# Exploring a minibinder's interface with 3-hydroxyisobutyrate dehydrogenase

The starting design is an 87-residue helical minibinder set against 3-hydroxyisobutyrate dehydrogenase from Pseudacidovorax. Every structure here is a computer model, and every outcome is a prediction drawn from such models rather than a measurement.

Target sequence: MTRPVGFIGLGTMGEPMVATLRRAGVAVLGFDVRPEAAQRLAADTGMEAADSAASVFARCREVIAMVPTSAHLEEMLFGEGGAAPSATPGTLLVDMSSGEPSATRRIGERLAAQDVGMVDAPVSGNVVRARKGDLAIMLGGSDADCERASAVLQPMARAIFRTGALGSGQAMKALNNLASAAGFWIASEVLAIGRKAGLDPVVMLDVLNASTGSNNSTQNKFKPFVLSGNYQGNFLLPLMVKDLGIAAGLARETEADAPLATQVLALWQQALQALGPTADHTEVARLVAERSHTQLH

Starting binder sequence: FKEEIKKLLEEIYKELMRQIKDEEKRMAATLDMMRIRNYLKYKAKTPEEYQGLLAMVAHAIRFNVKRADLNPKRLEELYNKLKKVIS

Backbone model:
């Protein structure tokens, strides 16, 4: 009997990831706090539904976690009634959540005390890419653990980047999103300034994208989501602010002098407070324009 | 029906933000409520899915009350109102 891969967290990204593993013939034992989510995915994919995170760890030697934060992972593992005591020595935790590098290392050290390995494997890609097995994965951990994790992750991955030691995948993801968030904010201000100066936002974007002011946001986000008034950029504002907080924590931990990153975090935190937890990150451009008494769409 | 649930989720979010001062803990609570609000908006359609929403809210309240040592009284009152609306 083939031992299943464990999967904890069957939300927006977890569900298509499991479906992809199942299409590849991988036996999966899955758990979510919503019983109907596991039951529905079991019916749709042939995944086995588990009653608890602890039962997943009791039966599986590779366990994938896709939960909101490192704190949720830590509580699931080590809180009252947590799952870590059920893990068999030699088990590997594959943390695909977006979390904090220092918390990831702390969790890994605690698991190592009971002979349980850990890698961090946060992803880049959306639900569509997860469904297609087309994710980019940033994999951190020991060489042995990462090689073992790569075999489990392969059906989901377009590419697996070995970023370094445990926590390095989380760090790389947060730093990428810091650069993306800063780029989006400054482009929003540039367009607002230009709009007030009588420039056409479409023309401004064409010039920026042909010039040295180009970035991912000017190329890929403003026309389809901001100028259209659509604001459905498929990345929610709290998720961006979380990644910025992780990046700021990394700057403090390494004692890097990062005054711009500090300001970017503060600006995005204010935007989250103003727009609320269900806003898309691209709605920040609307806020920036409104504060300058103009509009971009 | 969905509008009443949305108002109660907003009250739960406001109560969490009122009690939690630590920025990291506030972010975890925000992410919990974000996921619940998106589930309501884009996923919850069947009675089973609304029971799933209740499970998400109960889990979020338990997690945040325990982690941040909160007073659970108001949060439990809001949960019970939500449970009544959904039942």
């Amino acid at each position: 009997m083939t031992r299943p891969v464990g999967f904890i967290g069957l939300g927006t990204m977890g569900e298509p990831m499991v479906a992809t593993l199942r299409r590849a013939g991988v036996a999966v034992l899955g758990f979510d706090v919503r019983p109907e989510a596991a039951q529905r995915l079991a019916a749709d994919t042939g995944m086995e539904a588990a009653d608890s995170a602890a039962s997943v760890f009791a039966r599986c030697r590779e366990v994938i976690a896709m939960v909101p934060t490192s704190a949720h992972l830590e509580e699931m593992l080590f809180g009252e009634g947590g799952a870590a005591p059920s893990a068999t020595p030699g088990t590997l935790l594959v943390d695909m959540s977006s979390g904090e590098p220092s918390a990831t290392r702390r969790i890994g050290e605690r698991l190592a005390a009971q002979d349980v390995g850990m890698v961090d494997a946060p992803v880049s890609g959306n639900v569509v890419r997860a469904r297609k097995g087309d994710l980019a994965i940033m994999l951190g951990g020991s060489d042995a653990d990462c090689e073992r994790a790569s075999a489990v992750l392969q059906p989901m991955a377009r590419a697996i980047f070995r970023t370094g030691a445990l926590g390095s995948g989380q760090a790389m993801k947060a730093l990428n999103n810091l650069a993306s968030a800063a780029g989006f904010w400054i482009a929003s201000e540039v367009l607002a300034i230009g709009r007030k100066a009588g420039l056409d936002p479409v023309v401004m974007l064409d010039v920026l994208n042909a010039s040295t002011g180009s970035n991912n946001s000017t190329q890929n986000k403003f026309k389809p989501f901001v100028l259209s008034g659509n604001y459905q950029g498929n990345f929610l504002l709290p998720l961006m602010v979380k990644d910025l907080g992780i990046a700021a924590g990394l700057a403090r931990e390494t004692e890097a002098d990062a005054p711009l990153a500090t300001q970017v975090l503060a600006l995005w935190q204010q935007a989250l407070q103003a727009l609320g937890p269900t806003a898309d990150h691209t709605e920040v451009a609307r806020l920036v324009a409104e504060r300058s008494h103009t509009q971009l769409h | 029906f969905k509008e009443e649930i949305k108002k109660l989720l907003e009250e739960i979010y406001k109560e969490l933000m009122r009690q939690i001062k630590d920025e990291e803990k506030r972010m975890a609570a925000t992410l919990d409520m974000m996921r619940i609000r998106n589930y309501l908006k884009y996923k919850a359609k069947t009675p089973e899915e609304y029971q799933g929403l209740l499970a998400m809210v109960a889990h979020a309240i338990r997690f945040n009350v325990k982690r941040a040592d909160l007073n659970p009284k108001r949060l439990e009152e809001l949960y019970n109102k939500l449970k009544k609306v959904i039942s």

The binder meets the enzyme mainly through its second and third helices. On the second, Met27, Thr30, Leu31 and Met34 cover a patch formed by the target's Leu236, Pro238, Leu239, Val241 and Lys242. On the third, Phe63 rests against the target's Ala71, His72 and Glu75. Salt bridges join the binder's Lys43, Glu49 and Lys66 to the target's Glu15, Arg40 and Glu75, respectively.

Each trial is compared with the parent sequence, meaning the best design up to that point.

## Trial 1: Asp32His + Met34Gln

This pair of substitutions is predicted to be strongly deleterious. In the parent sequence, the binder's Asp32 forms a hydrogen bond with the target's His72, while Met34 nestles among the target's Leu236, Pro238, Leu239 and Pro277.

The variant cannot be placed reliably on the target, so its contacts are unknown. Glutamine's polar amide seems a poor match for a pocket of leucines and prolines, and histidine may not reproduce aspartate's hydrogen bond. Either could be responsible, and both are discarded.

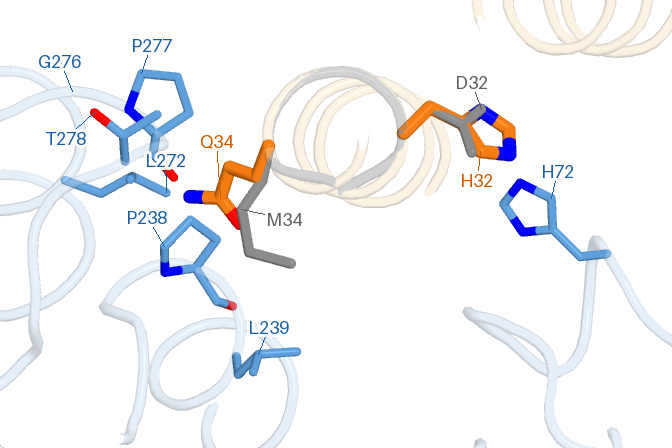
Asp32His + Met34Gln laid onto the parent's pose near the target's His72, Pro238, Leu239 and Pro277, with old side chains in gray, new ones in orange and target residues in blue. Here and below, any dashes link polar atoms that lie close in one sampled model; only those that persist from model to model count as bonds in the text.

## Trial 2: Tyr42Asn

Tyr42Asn is computed to be favorable. Neither tyrosine nor asparagine keeps a consistent contact with the target from this spot on the second helix. Elsewhere, the binder's Glu48 comes to rest against the target's Glu36, but that hardly explains the gain, which may be indirect. Asn42 joins the parent sequence.

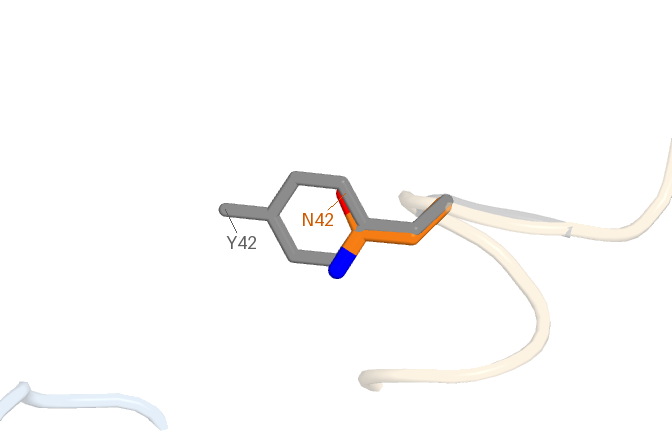
Tyr42Asn, with no target residue near enough to be drawn.

## Trial 3: Met27Ile

The prediction for Met27Ile is strongly unfavorable. The binder's Met27, on the second helix, lies across the target's Val241 and Lys242, whereas isoleucine holds on to Lys242 alone. The binder's Asn38 also loses its contact with the target's Leu236.

Both side chains are hydrophobic, so shape is the likely issue. Methionine is long and flexible, while isoleucine branches close to the backbone and has less reach. Met27 stays.

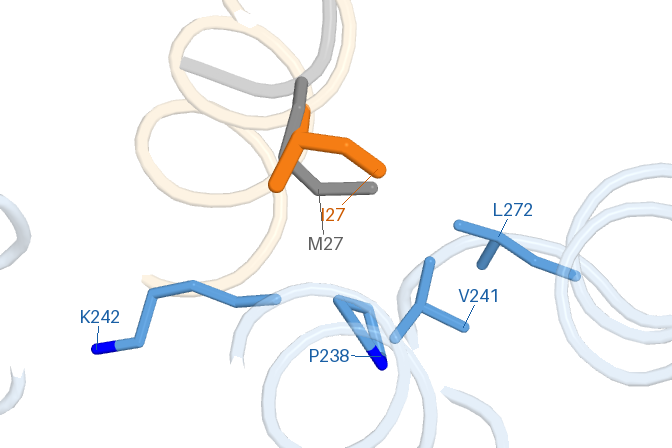
Met27Ile beside the target's Pro238, Val241, Lys242 and Leu272.

## Trial 4: Glu24Gln + Tyr39Phe

Together, these second-helix substitutions are predicted to be deleterious. The binder's Glu24 sits near the like-charged Glu100 of the target, and glutamine turns that encounter into a hydrogen bond. Phe39 still leans on the target's Arg34 but, lacking tyrosine's hydroxyl, gives up a hydrogen bond to Glu36. The binder's Glu48 loses touch with Glu36 too.

The losses around Glu36 may outweigh the relief of charge repulsion, though the two substitutions are not tested separately. Neither is kept.

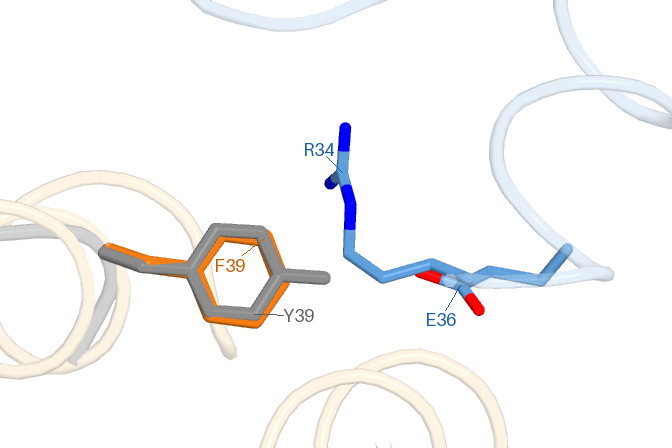
Tyr39Phe next to the target's Arg34 and Glu36.

## Trial 5: Glu49Asp + Phe63Leu

This combination on the third helix is computed to be highly unfavorable. In the parent sequence, the binder's Glu49 pairs with the target's Arg40, and Phe63 spreads over Ala71, His72 and Glu75.

Modeling finds no dependable arrangement for the variant. Aspartate keeps the charge but may be too short for the salt bridge, and leucine stays hydrophobic but lacks the broad, flat ring. The blame cannot be divided, and the parent sequence stands.

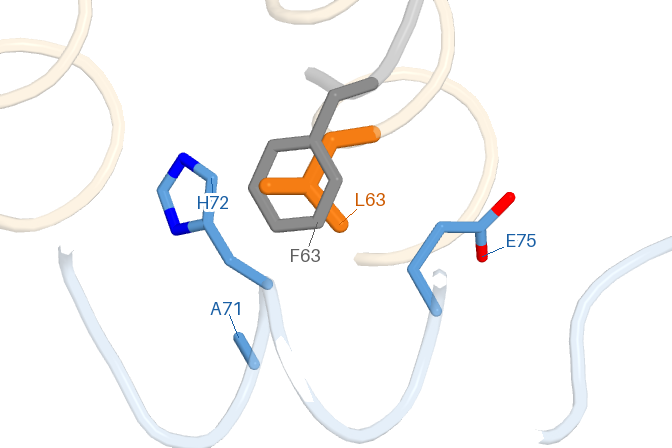
Phe63Leu with the target's Ala71, His72 and Glu75.

## Trial 6: Ala55His

Ala55His is predicted to be deleterious. The binder's Ala55, on the third helix, only grazes the target's Val33, Arg34 and Pro35. The larger histidine settles against Pro35, so the design fares worse despite a firmer contact, for reasons the contacts leave unclear. Alanine remains.

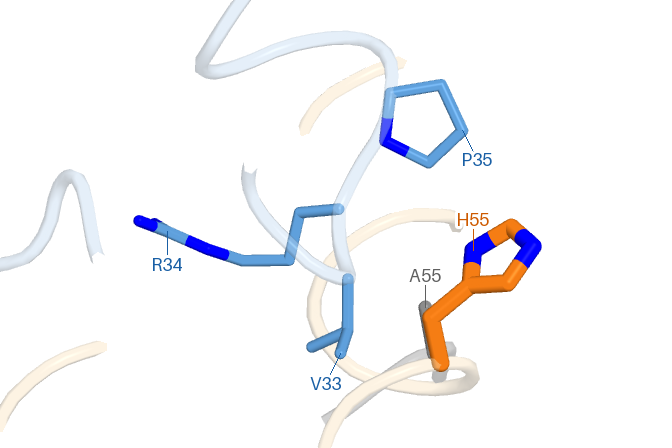
Ala55His by the target's Val33, Arg34 and Pro35.

## Trial 7: Arg35Glu

Reversing the charge with Arg35Glu is computed to be unfavorable. The long arginine reaches from the binder's second helix to the target's Pro68, while the shorter glutamate merely brushes Thr12.

The binder's Asp32 fits more closely against the target's His72, but Asn38 slips off Leu236 and Glu48 off Glu36. Those losses may contribute in this background, and the substitution is set aside.

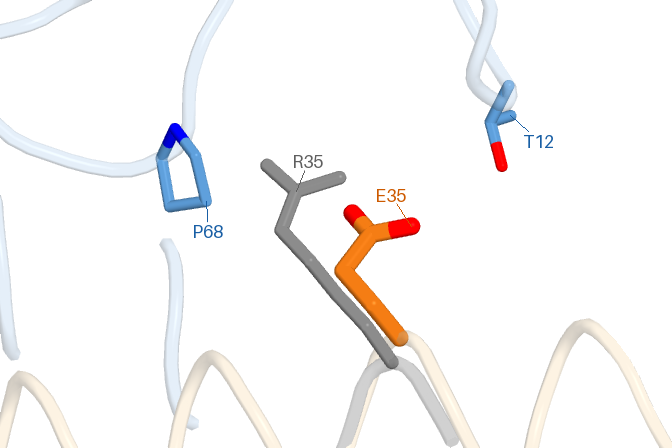
Arg35Glu near the target's Thr12 and Pro68.

## Trial 8: Arg67Tyr

Arg67Tyr is predicted to be beneficial. Both side chains reach from the binder's third helix to the target's Ala71. An aromatic ring plausibly covers alanine's small nonpolar surface better than a flexible, charged arginine does.

The binder's Asp32 also draws up against the target's His72, while Glu48 leaves Glu36. Both shifts accompanied the previous, unfavorable trial as well, so they are unlikely to account for the gain. Tyr67 is carried forward alongside Asn42.

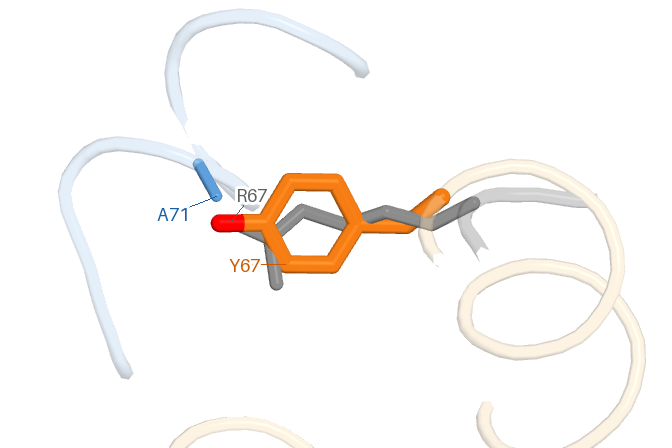
Arg67Tyr against the target's Ala71.

## Trial 9: Ala55His

Repeated with Tyr67 in place, Ala55His is predicted to be neutral. Alanine skims the target's Val33 and Arg34, and histidine again rests on Pro35. The contacts do not reveal why the earlier penalty disappears, but covering Pro35 this way helps in neither background. The parent sequence keeps Ala55.

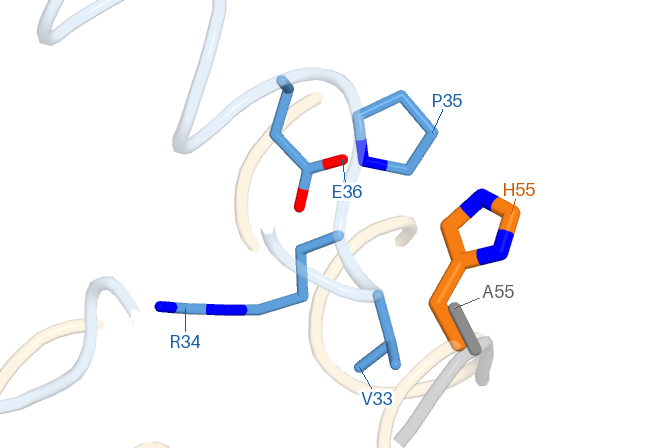
Ala55His alongside the target's Val33, Arg34, Pro35 and Glu36.

## Trial 10: Arg35Glu + Arg37Leu

Replacing these two second-helix arginines is computed to be favorable. As before, the binder's Glu35 gives up the target's Pro68 for a glancing contact with Thr12. Leu37 takes over arginine's place against the target's Thr278, where a compact nonpolar side chain may suit the threonine's methyl group.

It is tempting to credit leucine, since Arg35Glu alone was unfavorable. However, that trial used a different parent sequence, and Arg37Leu is never tried alone. The gain belongs to the pair, and both are carried forward.

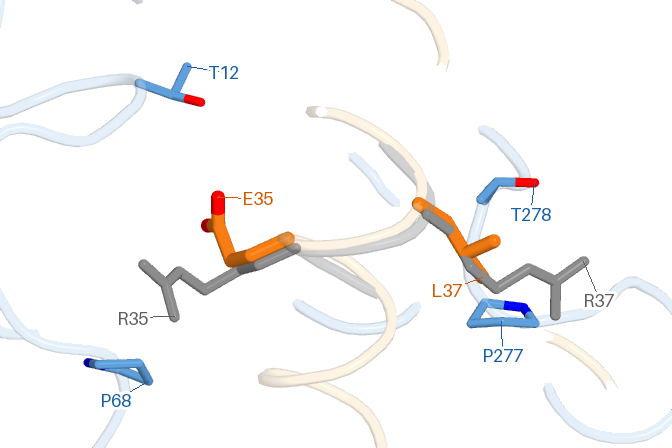
Arg35Glu + Arg37Leu with the target's Thr12, Pro68, Pro277 and Thr278.

## Trial 11: Ala28Gln

For Ala28Gln, the computed outcome is unfavorable. The binder's Ala28, on the second helix, makes only faint contact with the target's Thr69 and His72. Glutamine forms hydrogen bonds to both and presses against Thr69. The binder's Met27 also gains the target's Leu272, and Asn38 gains Leu236.

These added contacts do not explain the setback. Perhaps confining a flexible, polar side chain and stripping away its water costs more than the new bonds return. Ala28 is retained.

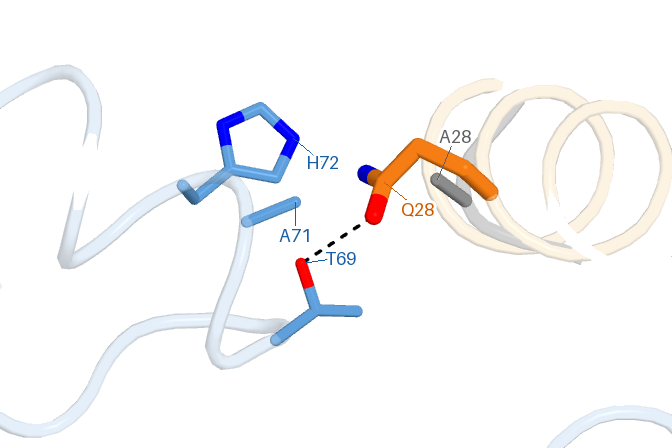
Ala28Gln beside the target's Thr69, Ala71 and His72.

## Trial 12: Glu23Asn

Glu23Asn is predicted to be neutral. The binder's Glu23, on the second helix, forms a hydrogen bond with the target's Gln269, which the shorter asparagine scarcely reaches. That bond apparently contributes little, but with nothing gained, Glu23 stays.

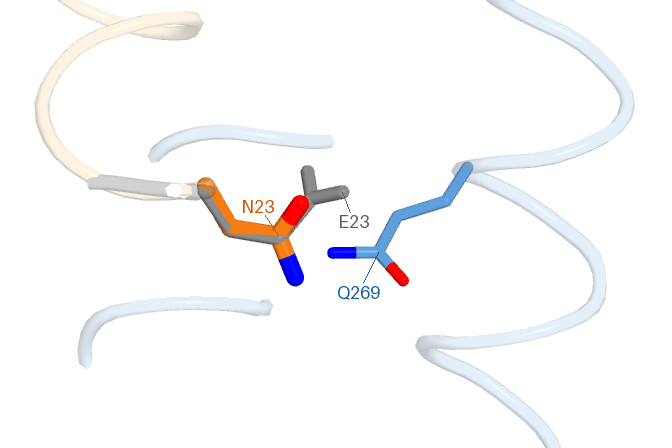
Glu23Asn near the target's Gln269.

## Trial 13: Asn38Leu

Asn38Leu makes essentially no computed difference. From the binder's second helix, asparagine lightly touches the target's Leu236 and Thr278, while leucine sits snugly against Leu236. Pairing two leucines is chemically reasonable, yet it brings no clear advantage here and is not adopted.

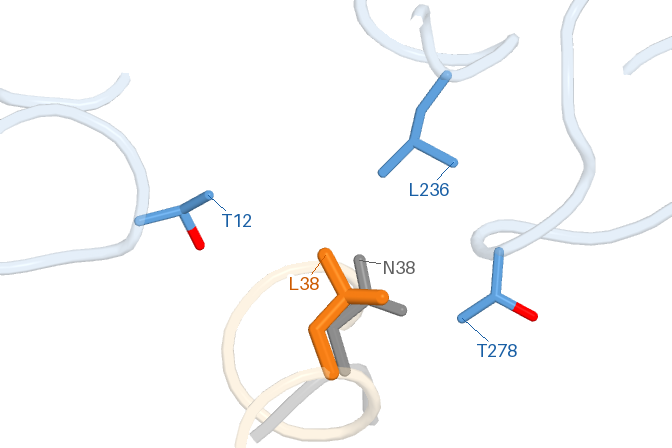
Asn38Leu among the target's Thr12, Leu236 and Thr278.

## Trial 14: Phe63Ser

Phe63Ser is predicted to be severely deleterious. The binder's Phe63 covers the target's Ala71, His72 and Glu75, whereas the small, polar serine maintains no lasting contact. The binder's Lys66, a turn further along the third helix, also loses its close fit against Glu75.

This substitution isolates position 63 and suggests that the ring anchors this part of the interface. That agrees with trial 5, though it does not show that leucine caused the loss there. Phe63 is kept.

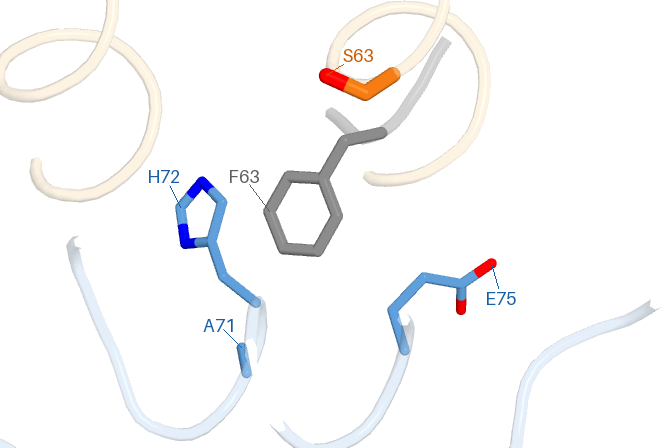
Phe63Ser facing the target's Ala71, His72 and Glu75.

## The resulting design

The best design comes from trial 10 and carries Arg35Glu + Arg37Leu + Tyr42Asn + Arg67Tyr. It is predicted to be far better than the starting design, and its interface is modeled with confidence.

Final binder sequence: FKEEIKKLLEEIYKELMRQIKDEEKRMAATLDMMEILNYLKNKAKTPEEYQGLLAMVAHAIRFNVKYADLNPKRLEELYNKLKKVIS

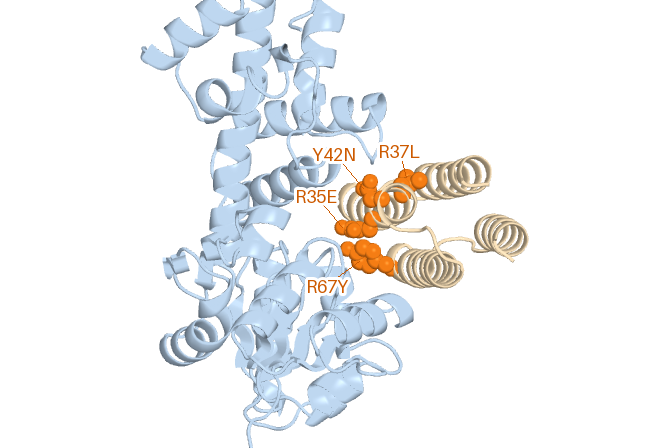
The whole final complex, with the target in pale blue, the binder in pale orange and the side chains that differ from the start as orange spheres.

## What this target wants from a binder

The predictions favor a binder that covers two patches. Over the target's Leu236, Pro238, Leu239, Val241 and Lys242, they favor a long, flexible methionine at binder position 27, with Thr30, Leu31 and Met34 completing a largely nonpolar face. Along the target's Ala71, His72 and Glu75, they favor aromatic rings, with Phe63 as the apparent anchor and Tyr67 beside it.

The favored design also keeps hydrogen bonds from its Asp32 to the target's His72 and from Tyr39 to Glu36, along with salt bridges from Lys43 to Glu15 and from Lys66 to Glu75. None of these is tested alone. Leu37, against the target's Thr278, is favored together with Glu35, and Asn42 helps without a clear contact.

The models argue against isoleucine at binder position 27, serine at 63 and glutamine at 28, and they give no reason to put histidine at 55. The pairs Asp32His + Met34Gln, Glu24Gln + Tyr39Phe and Glu49Asp + Phe63Leu are also disfavored, while positions 23 and 38 tolerate the substitutions tried. Overall, the predictions reward well-shaped side chains on the two main patches more than extra contacts elsewhere.